The binder covered a largely acidic surface of a Clostridium bornimense protein containing a co-chaperone DjlA N-terminal domain, where helices and loops set hydrophobic side chains among glutamates.

Target: MFLKELNKDEAIAFTNLMSEFVLADEEVGKGEEALMERLYNEIGFPEEELVAVSFEDAINTIKSSSDRIKNIVYFELIKIGLADGEYNLDEVEFLQALGDNLEIARSKRIAFSNYYYKYSDVNVEESEEARKEVEDIINN

Starting design, a 73-residue minibinder: IPQYKRVGSPENVRLYEEILRKIANAKSVEEFDAIKEEILRAARENKKDSYFRAYLGKALVRSFRAFREFLAQ

Co-folded model of the target and the binder:
């Protein structure tokens, strides 16, 4: 459960990045709908405290955060992009720009994407291996 | 809501408030689908206003939550 590690300013930033990611595509699937709600609940701040900020302000907040927080933000947004089983073109472009802004190494971006494909049919909460693997990617 | 009134255009404030009222009053799958499409259209028409798009994103999540509550009835 990584989104609980966000402080309030980081949580505000994340929800605004999530909104831009979802709004960049003209289609919102059932998987994306359910996941957005679950991620809002996981963050743990009241909805009224998760105020609107501009995309630039959201990016700048995360850019000043730790490498761990940057990795968590990137990782959790990938989850939304894969909610329907694969990325579309707009989502790929958004995630590439995000990774560049947050200075996430391309090898790490690939590792996060491969993680979701590797564990697509596994309950990751019940898998010690899956949990350890993602922690290793986030921390290294 | 209050922060939006200080920095947003009056037209976008009215649009956002209208969307919220539609969400609160929606009583069918068709109405929830129309609200989702209205939010997405507003986002496309306001690509350079990331602050307004942030409010549209919040409206989208609120719409999904309201739809789930509707289906649970």

The binder's fourth helix made most of the contacts, running from the target's loop around Ala52, past Leu23, to Glu37, while its third helix lay against the target's Glu26 and Val28. All structures and outcomes here were computed, and none was confirmed by experiment.

## Trial 1: L56F

The binder's Leu56, in helix 4, only grazed the target's Leu23. The L56F variant was predicted to engage the target about as strongly as the starting design. Phenylalanine reached Leu23 no better, suggesting a peripheral position, and the edit was dropped.

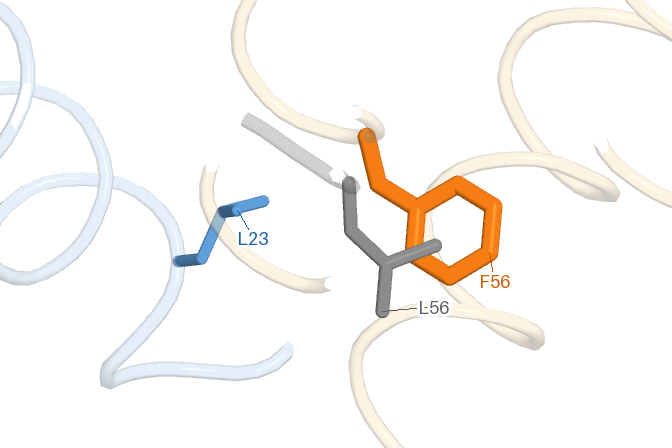
L56F beside the target's Leu23, with the old side chain gray, the new one orange and target residues blue. Each close-up shows one of several predicted models, with close polar atoms joined by dashes; the discussion ignores those that don't recur across predictions.

## Trial 2: L60F

Leu60, one turn along the binder's helix, brushed the target's Val22, Leu23 and Val28. With L60F, the binder was expected to bind about as tightly. The ring settled against the target's Val28, Glu33 and Met36, but the binder's Phe64 lost Val28, so one contact may simply have replaced another. Leucine stayed.

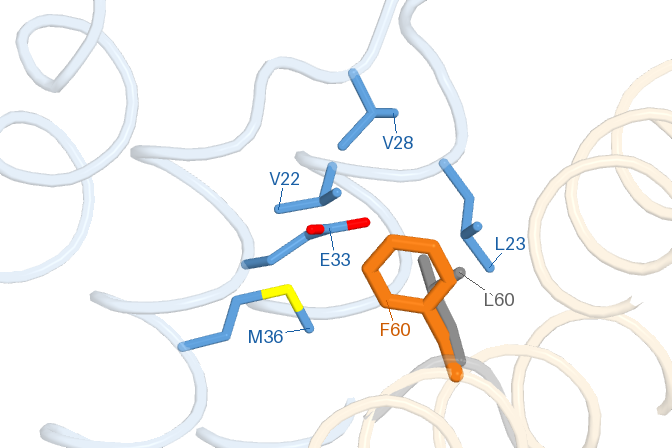
L60F with the target's Val22, Leu23, Val28, Glu33 and Met36.

## Trial 3: G57V/F64R

In helix 4 of the binder, Gly57 hardly reached the target's Ser19 and Leu23, while Phe64 rested on its Val28, Glu33 and Met36. G57V/F64R brought a large gain in predicted affinity and became the working design.

Val57 nestled among the target's Ser19, Val22, Leu23 and Met36, plausibly filling a hydrophobic hollow that glycine had left empty. Arg64 lay along the target's Glu33 and Ala34, bringing positive charge to an acidic stretch. Neither edit was tried alone, so the credit could not be divided.

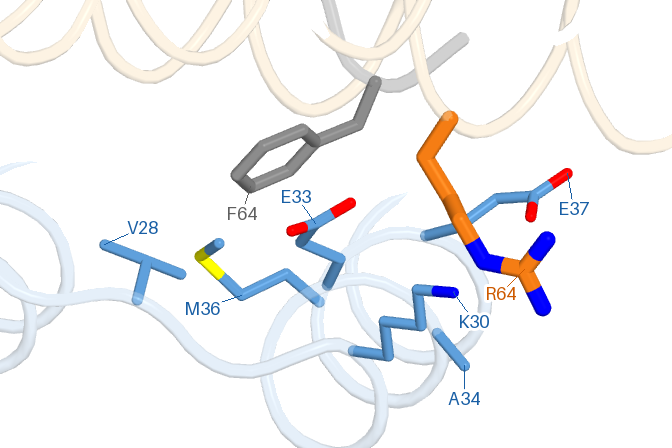
F64R with the target's Val28, Lys30, Glu33, Ala34, Met36 and Glu37.

## Trial 4: L60Y/R62N

The binder's Leu60 now leaned on the target's Val28 and Glu33, and its Arg62 formed a salt bridge with the target's Glu47. Against the working design, the computed outcome for L60Y/R62N was a heavy loss.

Tyr60 hydrogen-bonded to Glu33, while the binder's Lys36 lost its hold on that glutamate and on the Val28 backbone. Asn62 kept only a hydrogen bond to Glu47. Displacement of the lysine, the missing charge, or both could have been responsible, and the pair was discarded.

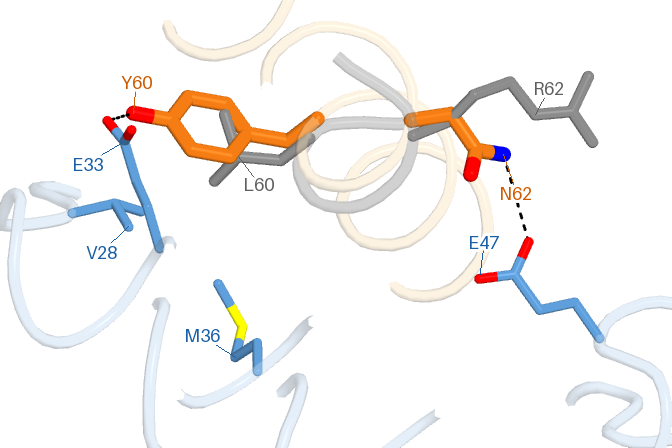
L60Y/R62N with the target's Val28, Glu33, Met36 and Glu47.

## Trial 5: K58S

The binder's Lys58 lay against the target's Glu47 and hydrogen-bonded to the backbone of that residue and of Leu50. For K58S, predicted binding was lower. Serine merely skimmed the target's Tyr40 and was presumably too short to reach those backbone groups, so lysine was retained.

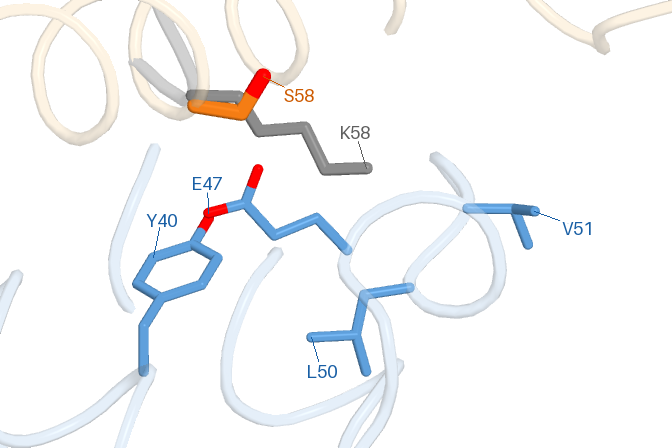
K58S with the target's Tyr40, Glu47, Leu50 and Val51.

## Trial 6: K36F

From helix 3, the binder's Lys36 made a salt bridge with the target's Glu33 and a hydrogen bond to its Val28 backbone. The K36F variant was predicted to engage the target far less strongly than the working design and was set aside. The complex could not be modelled reliably, leaving no new contacts to interpret. Phenylalanine offers neither a charge nor a hydrogen-bond donor, so it had probably removed a polar anchor.

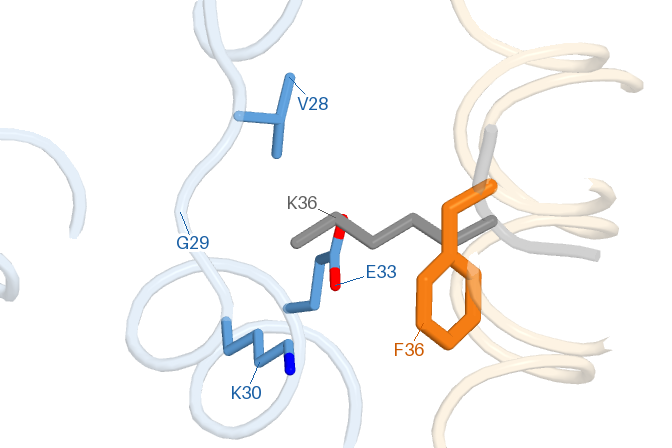
K36F with the target's Val28, Gly29, Lys30 and Glu33.

## Trial 7: L40Y

Leu40, the next turn of the binder's helix 3, sat against the target's Val28. With L40Y, the binder was expected to bind much less tightly, and the edit was dropped.

The tyrosine kept that packing and hydrogen-bonded to the target's Val28 backbone and Glu33. However, the binder's Lys36 lost its own bond to that backbone, its Arg53 lost a salt bridge to the target's Glu26, and its Val57 slipped off the target's Val22. The rigid ring seemed to have made its bonds at its neighbors' expense.

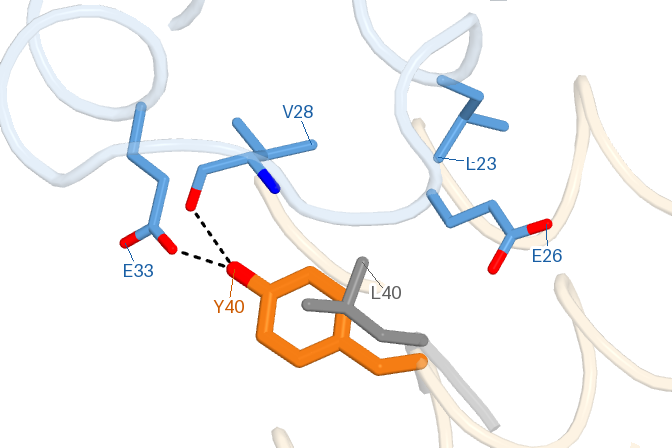
L40Y with the target's Leu23, Glu26, Val28 and Glu33.

## Trial 8: L60V/R68K

The binder's Leu60 touched the target's Val28 and Glu33, and its Arg68, late in helix 4, paired with the target's Glu37. With L60V/R68K, predicted affinity was essentially neither gained nor lost. Val60 retained only Glu33, while Lys68 preserved the salt bridge and lay against Glu37. Both positions appeared to tolerate conservative changes, though neither edit was kept.

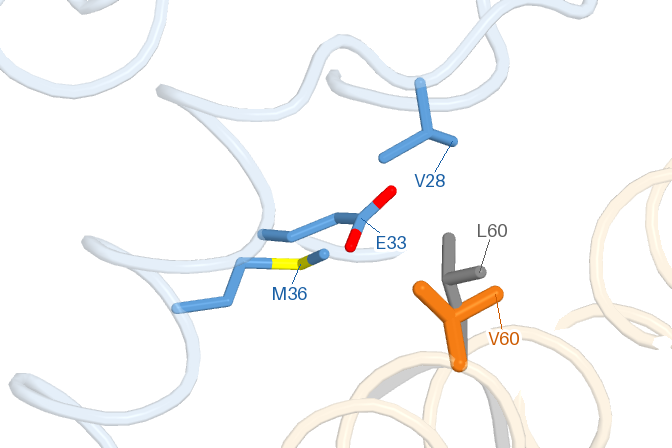
L60V with the target's Val28, Glu33 and Met36.

## Trial 9: L40M

This trial returned to the binder's Leu40 and its contact with the target's Val28. The modelled binding outcome for L40M was a gain, and it joined the working design. Methionine held Val28 and extended to the target's Glu27. Its flexible, unbranched chain probably followed the loop without the disruption that tyrosine had caused.

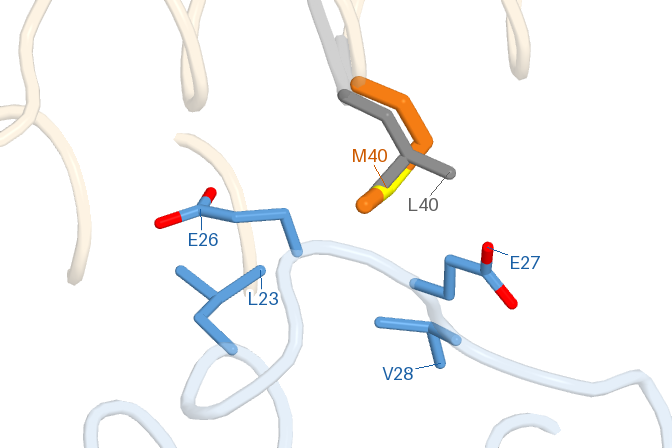
L40M with the target's Leu23, Glu26, Glu27 and Val28.

## Trial 10: Y55R

The binder's Tyr55, in helix 4, rested on the target's Ala52. For Y55R, predicted binding was much lower, so tyrosine stayed. Arginine found no stable partner, and Gln3 in the binder's first helix lost the target's Val51 and Ala52. The ring may have both covered Ala52 and helped position Gln3.

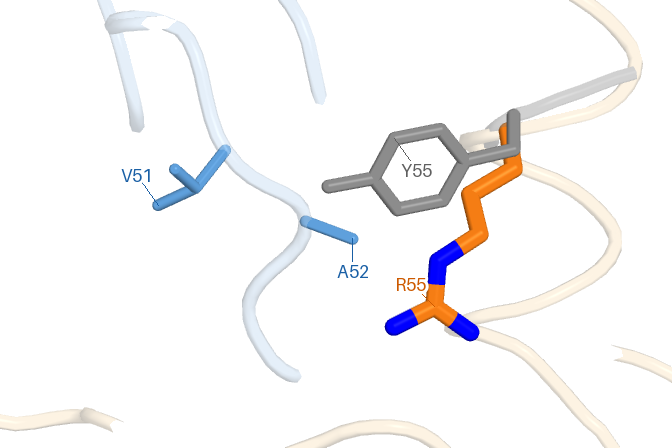
Y55R with the target's Val51 and Ala52.

## Trial 11: Y55E

Glutamate was next to replace the binder's Tyr55 over the target's Ala52. The Y55E variant was predicted to engage the target less strongly than the working design and was not kept. Glu55 scarcely reached Ala52, and the binder's Gln3 no longer packed there. Since both charges had fared poorly, the missing ring was the likelier cause.

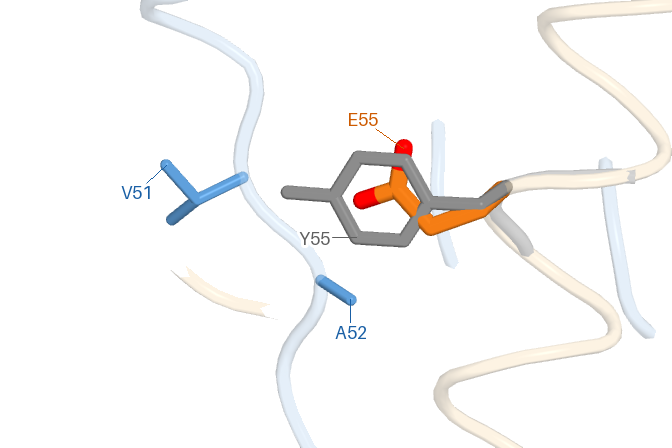
Y55E with the target's Val51 and Ala52.

## Trial 12: Y51F

Tyr51, near the start of the binder's helix 4, lay on the target's Ala52 and Val53. With Y51F, the binder was expected to bind about as tightly. Phenylalanine reproduced the packing, suggesting that the hydroxyl contributed little, and the working design was left unchanged.

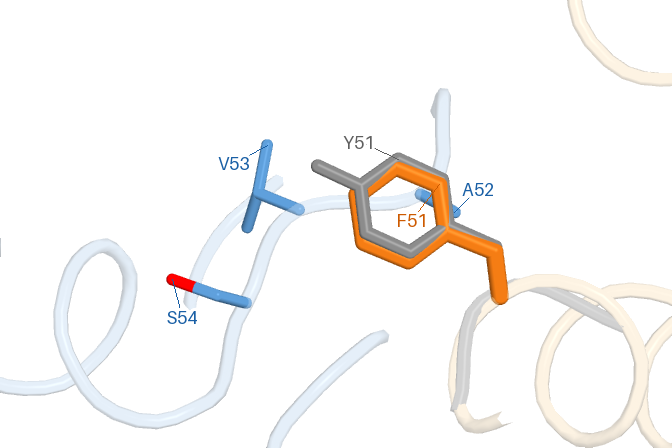
Y51F with the target's Ala52, Val53 and Ser54.

## Trial 13: Y55A

Here the binder's Tyr55, which covered the target's Ala52, was trimmed to alanine. As a result of Y55A, much predicted affinity was lost, and the edit was discarded. Ala55 made only glancing contact with Ala52, and the binder's Tyr51 picked up the target's Ser54 without making up the difference. A small nonpolar group apparently could not stand in for the ring.

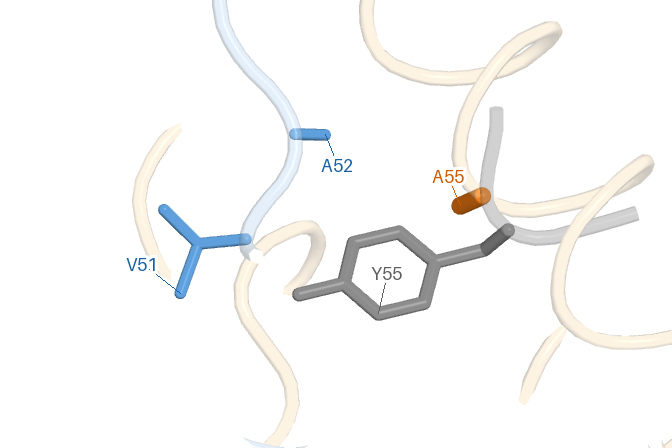
Y55A with the target's Val51 and Ala52.

## Trial 14: A54H

The binder's Ala54, in helix 4, lay just within reach of the target's Asn16, Ser19 and Ala52. The computed binding outcome for A54H was a gain over the working design, and it was carried forward.

Histidine fitted against the target's Thr15, Asn16, Ser19 and Ala52, hydrogen-bonding to its Ser19 and its Leu50 backbone. A compact ring able to donate and accept hydrogen bonds probably suited this partly polar gap between helix and loop.

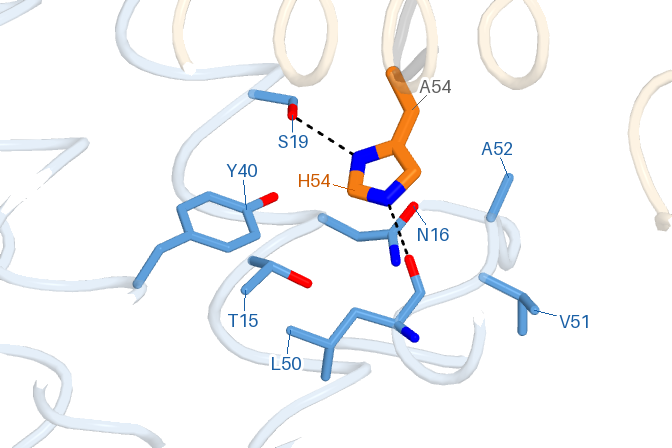
A54H with the target's Thr15, Asn16, Ser19, Tyr40, Leu50, Val51 and Ala52.

## Trial 15: R53E

The binder's Arg53 lay across the target's Leu23, hydrogen-bonded to its backbone and formed a salt bridge with the target's Glu26. For R53E, predicted binding was far lower, so arginine remained. Glutamate kept only the Leu23 packing, the binder shifted, and its distant Arg65 stopped packing against the target's Glu37. Repulsion from Glu26 likely compounded the loss of the polar bonds.

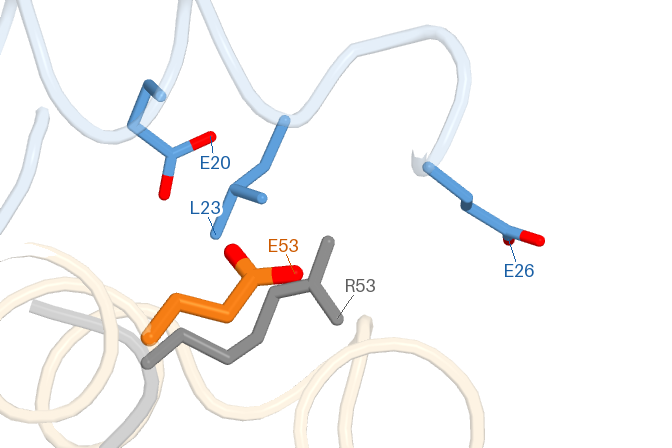
R53E with the target's Glu20, Leu23 and Glu26.

## Trial 16: Y55K

Lysine now took the place of the binder's Tyr55 against the target's Ala52. The Y55K variant was predicted to engage the target far less strongly than the working design and was dropped. Like arginine, it made no lasting contact, and the binder's Gln3 came away from the loop. The binder's Tyr4 moved onto the target's Val51 and Val53, but apparently could not compensate for the missing ring.

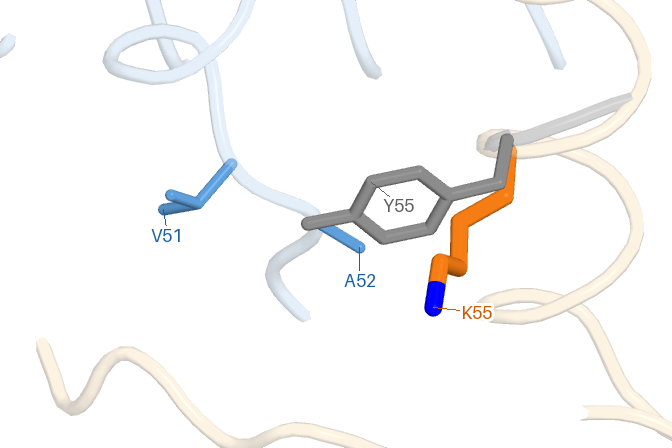
Y55K with the target's Val51 and Ala52.

## Trial 17: Q3R/Y55H

The binder's Gln3 lay against the target's Val51 and Ala52 and hydrogen-bonded to the Ala52 backbone, while its Tyr55 also touched Ala52. With Q3R/Y55H, the binder was expected to bind less tightly, and the pair was not kept. His55 maintained the packing on Ala52, but Arg3 found no consistent partner. Either the lost glutamine contacts or the smaller ring could have been to blame.

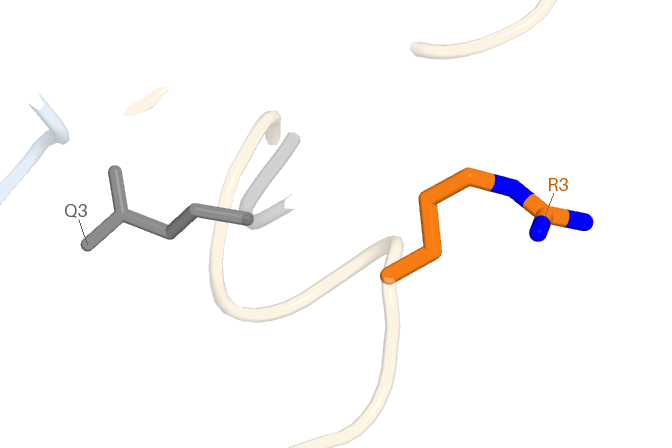
Q3R, with the old binder laid onto the new pose and no target residue near enough to be drawn.

## What the target wanted

The best design carried L40M, A54H, G57V and F64R. Its interface was modelled with confidence, and it was predicted to bind far more strongly than the starting design.

Final design: IPQYKRVGSPENVRLYEEILRKIANAKSVEEFDAIKEEIMRAARENKKDSYFRHYLVKALVRSRRAFREFLAQ

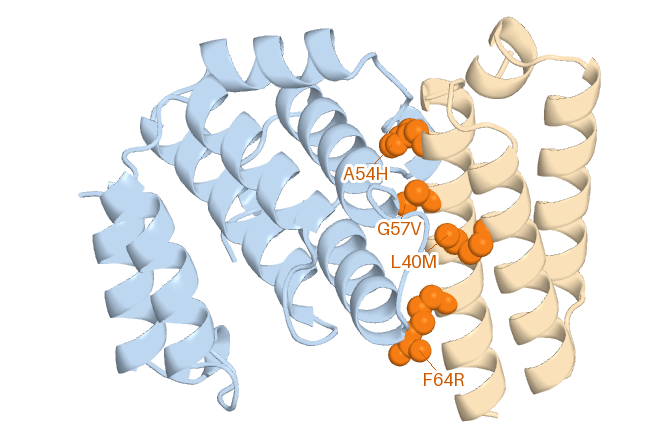
The final complex, with the target pale blue, the binder pale orange and the side chains changed from the start as orange spheres.

The predictions favored a close-fitting center ringed by positive charge. In the center, they preferred the binder's histidine at 54 beside the target's Ser19, and flexible methionine at 40 along the target's Glu27 and Val28. Valine at 57 in the hydrophobic hollow and arginine at 64 near the target's Glu33 and Glu37 were supported only as a pair.

Around that center, the predictions favored keeping the binder's Lys36, Arg53 and Lys58, long basic side chains that each combined a glutamate contact with hydrogen bonding to the target's backbone. Over the target's Ala52, they favored tyrosine at binder position 55, with Gln3 alongside. Binder positions 51, 56, 60 and 68 tolerated conservative changes.

The changes to avoid, by these predictions, were an acid at binder position 53, removal of either anchoring lysine, a charged or small residue at 55, and tyrosine at 40, where new hydrogen bonds came at the cost of established ones.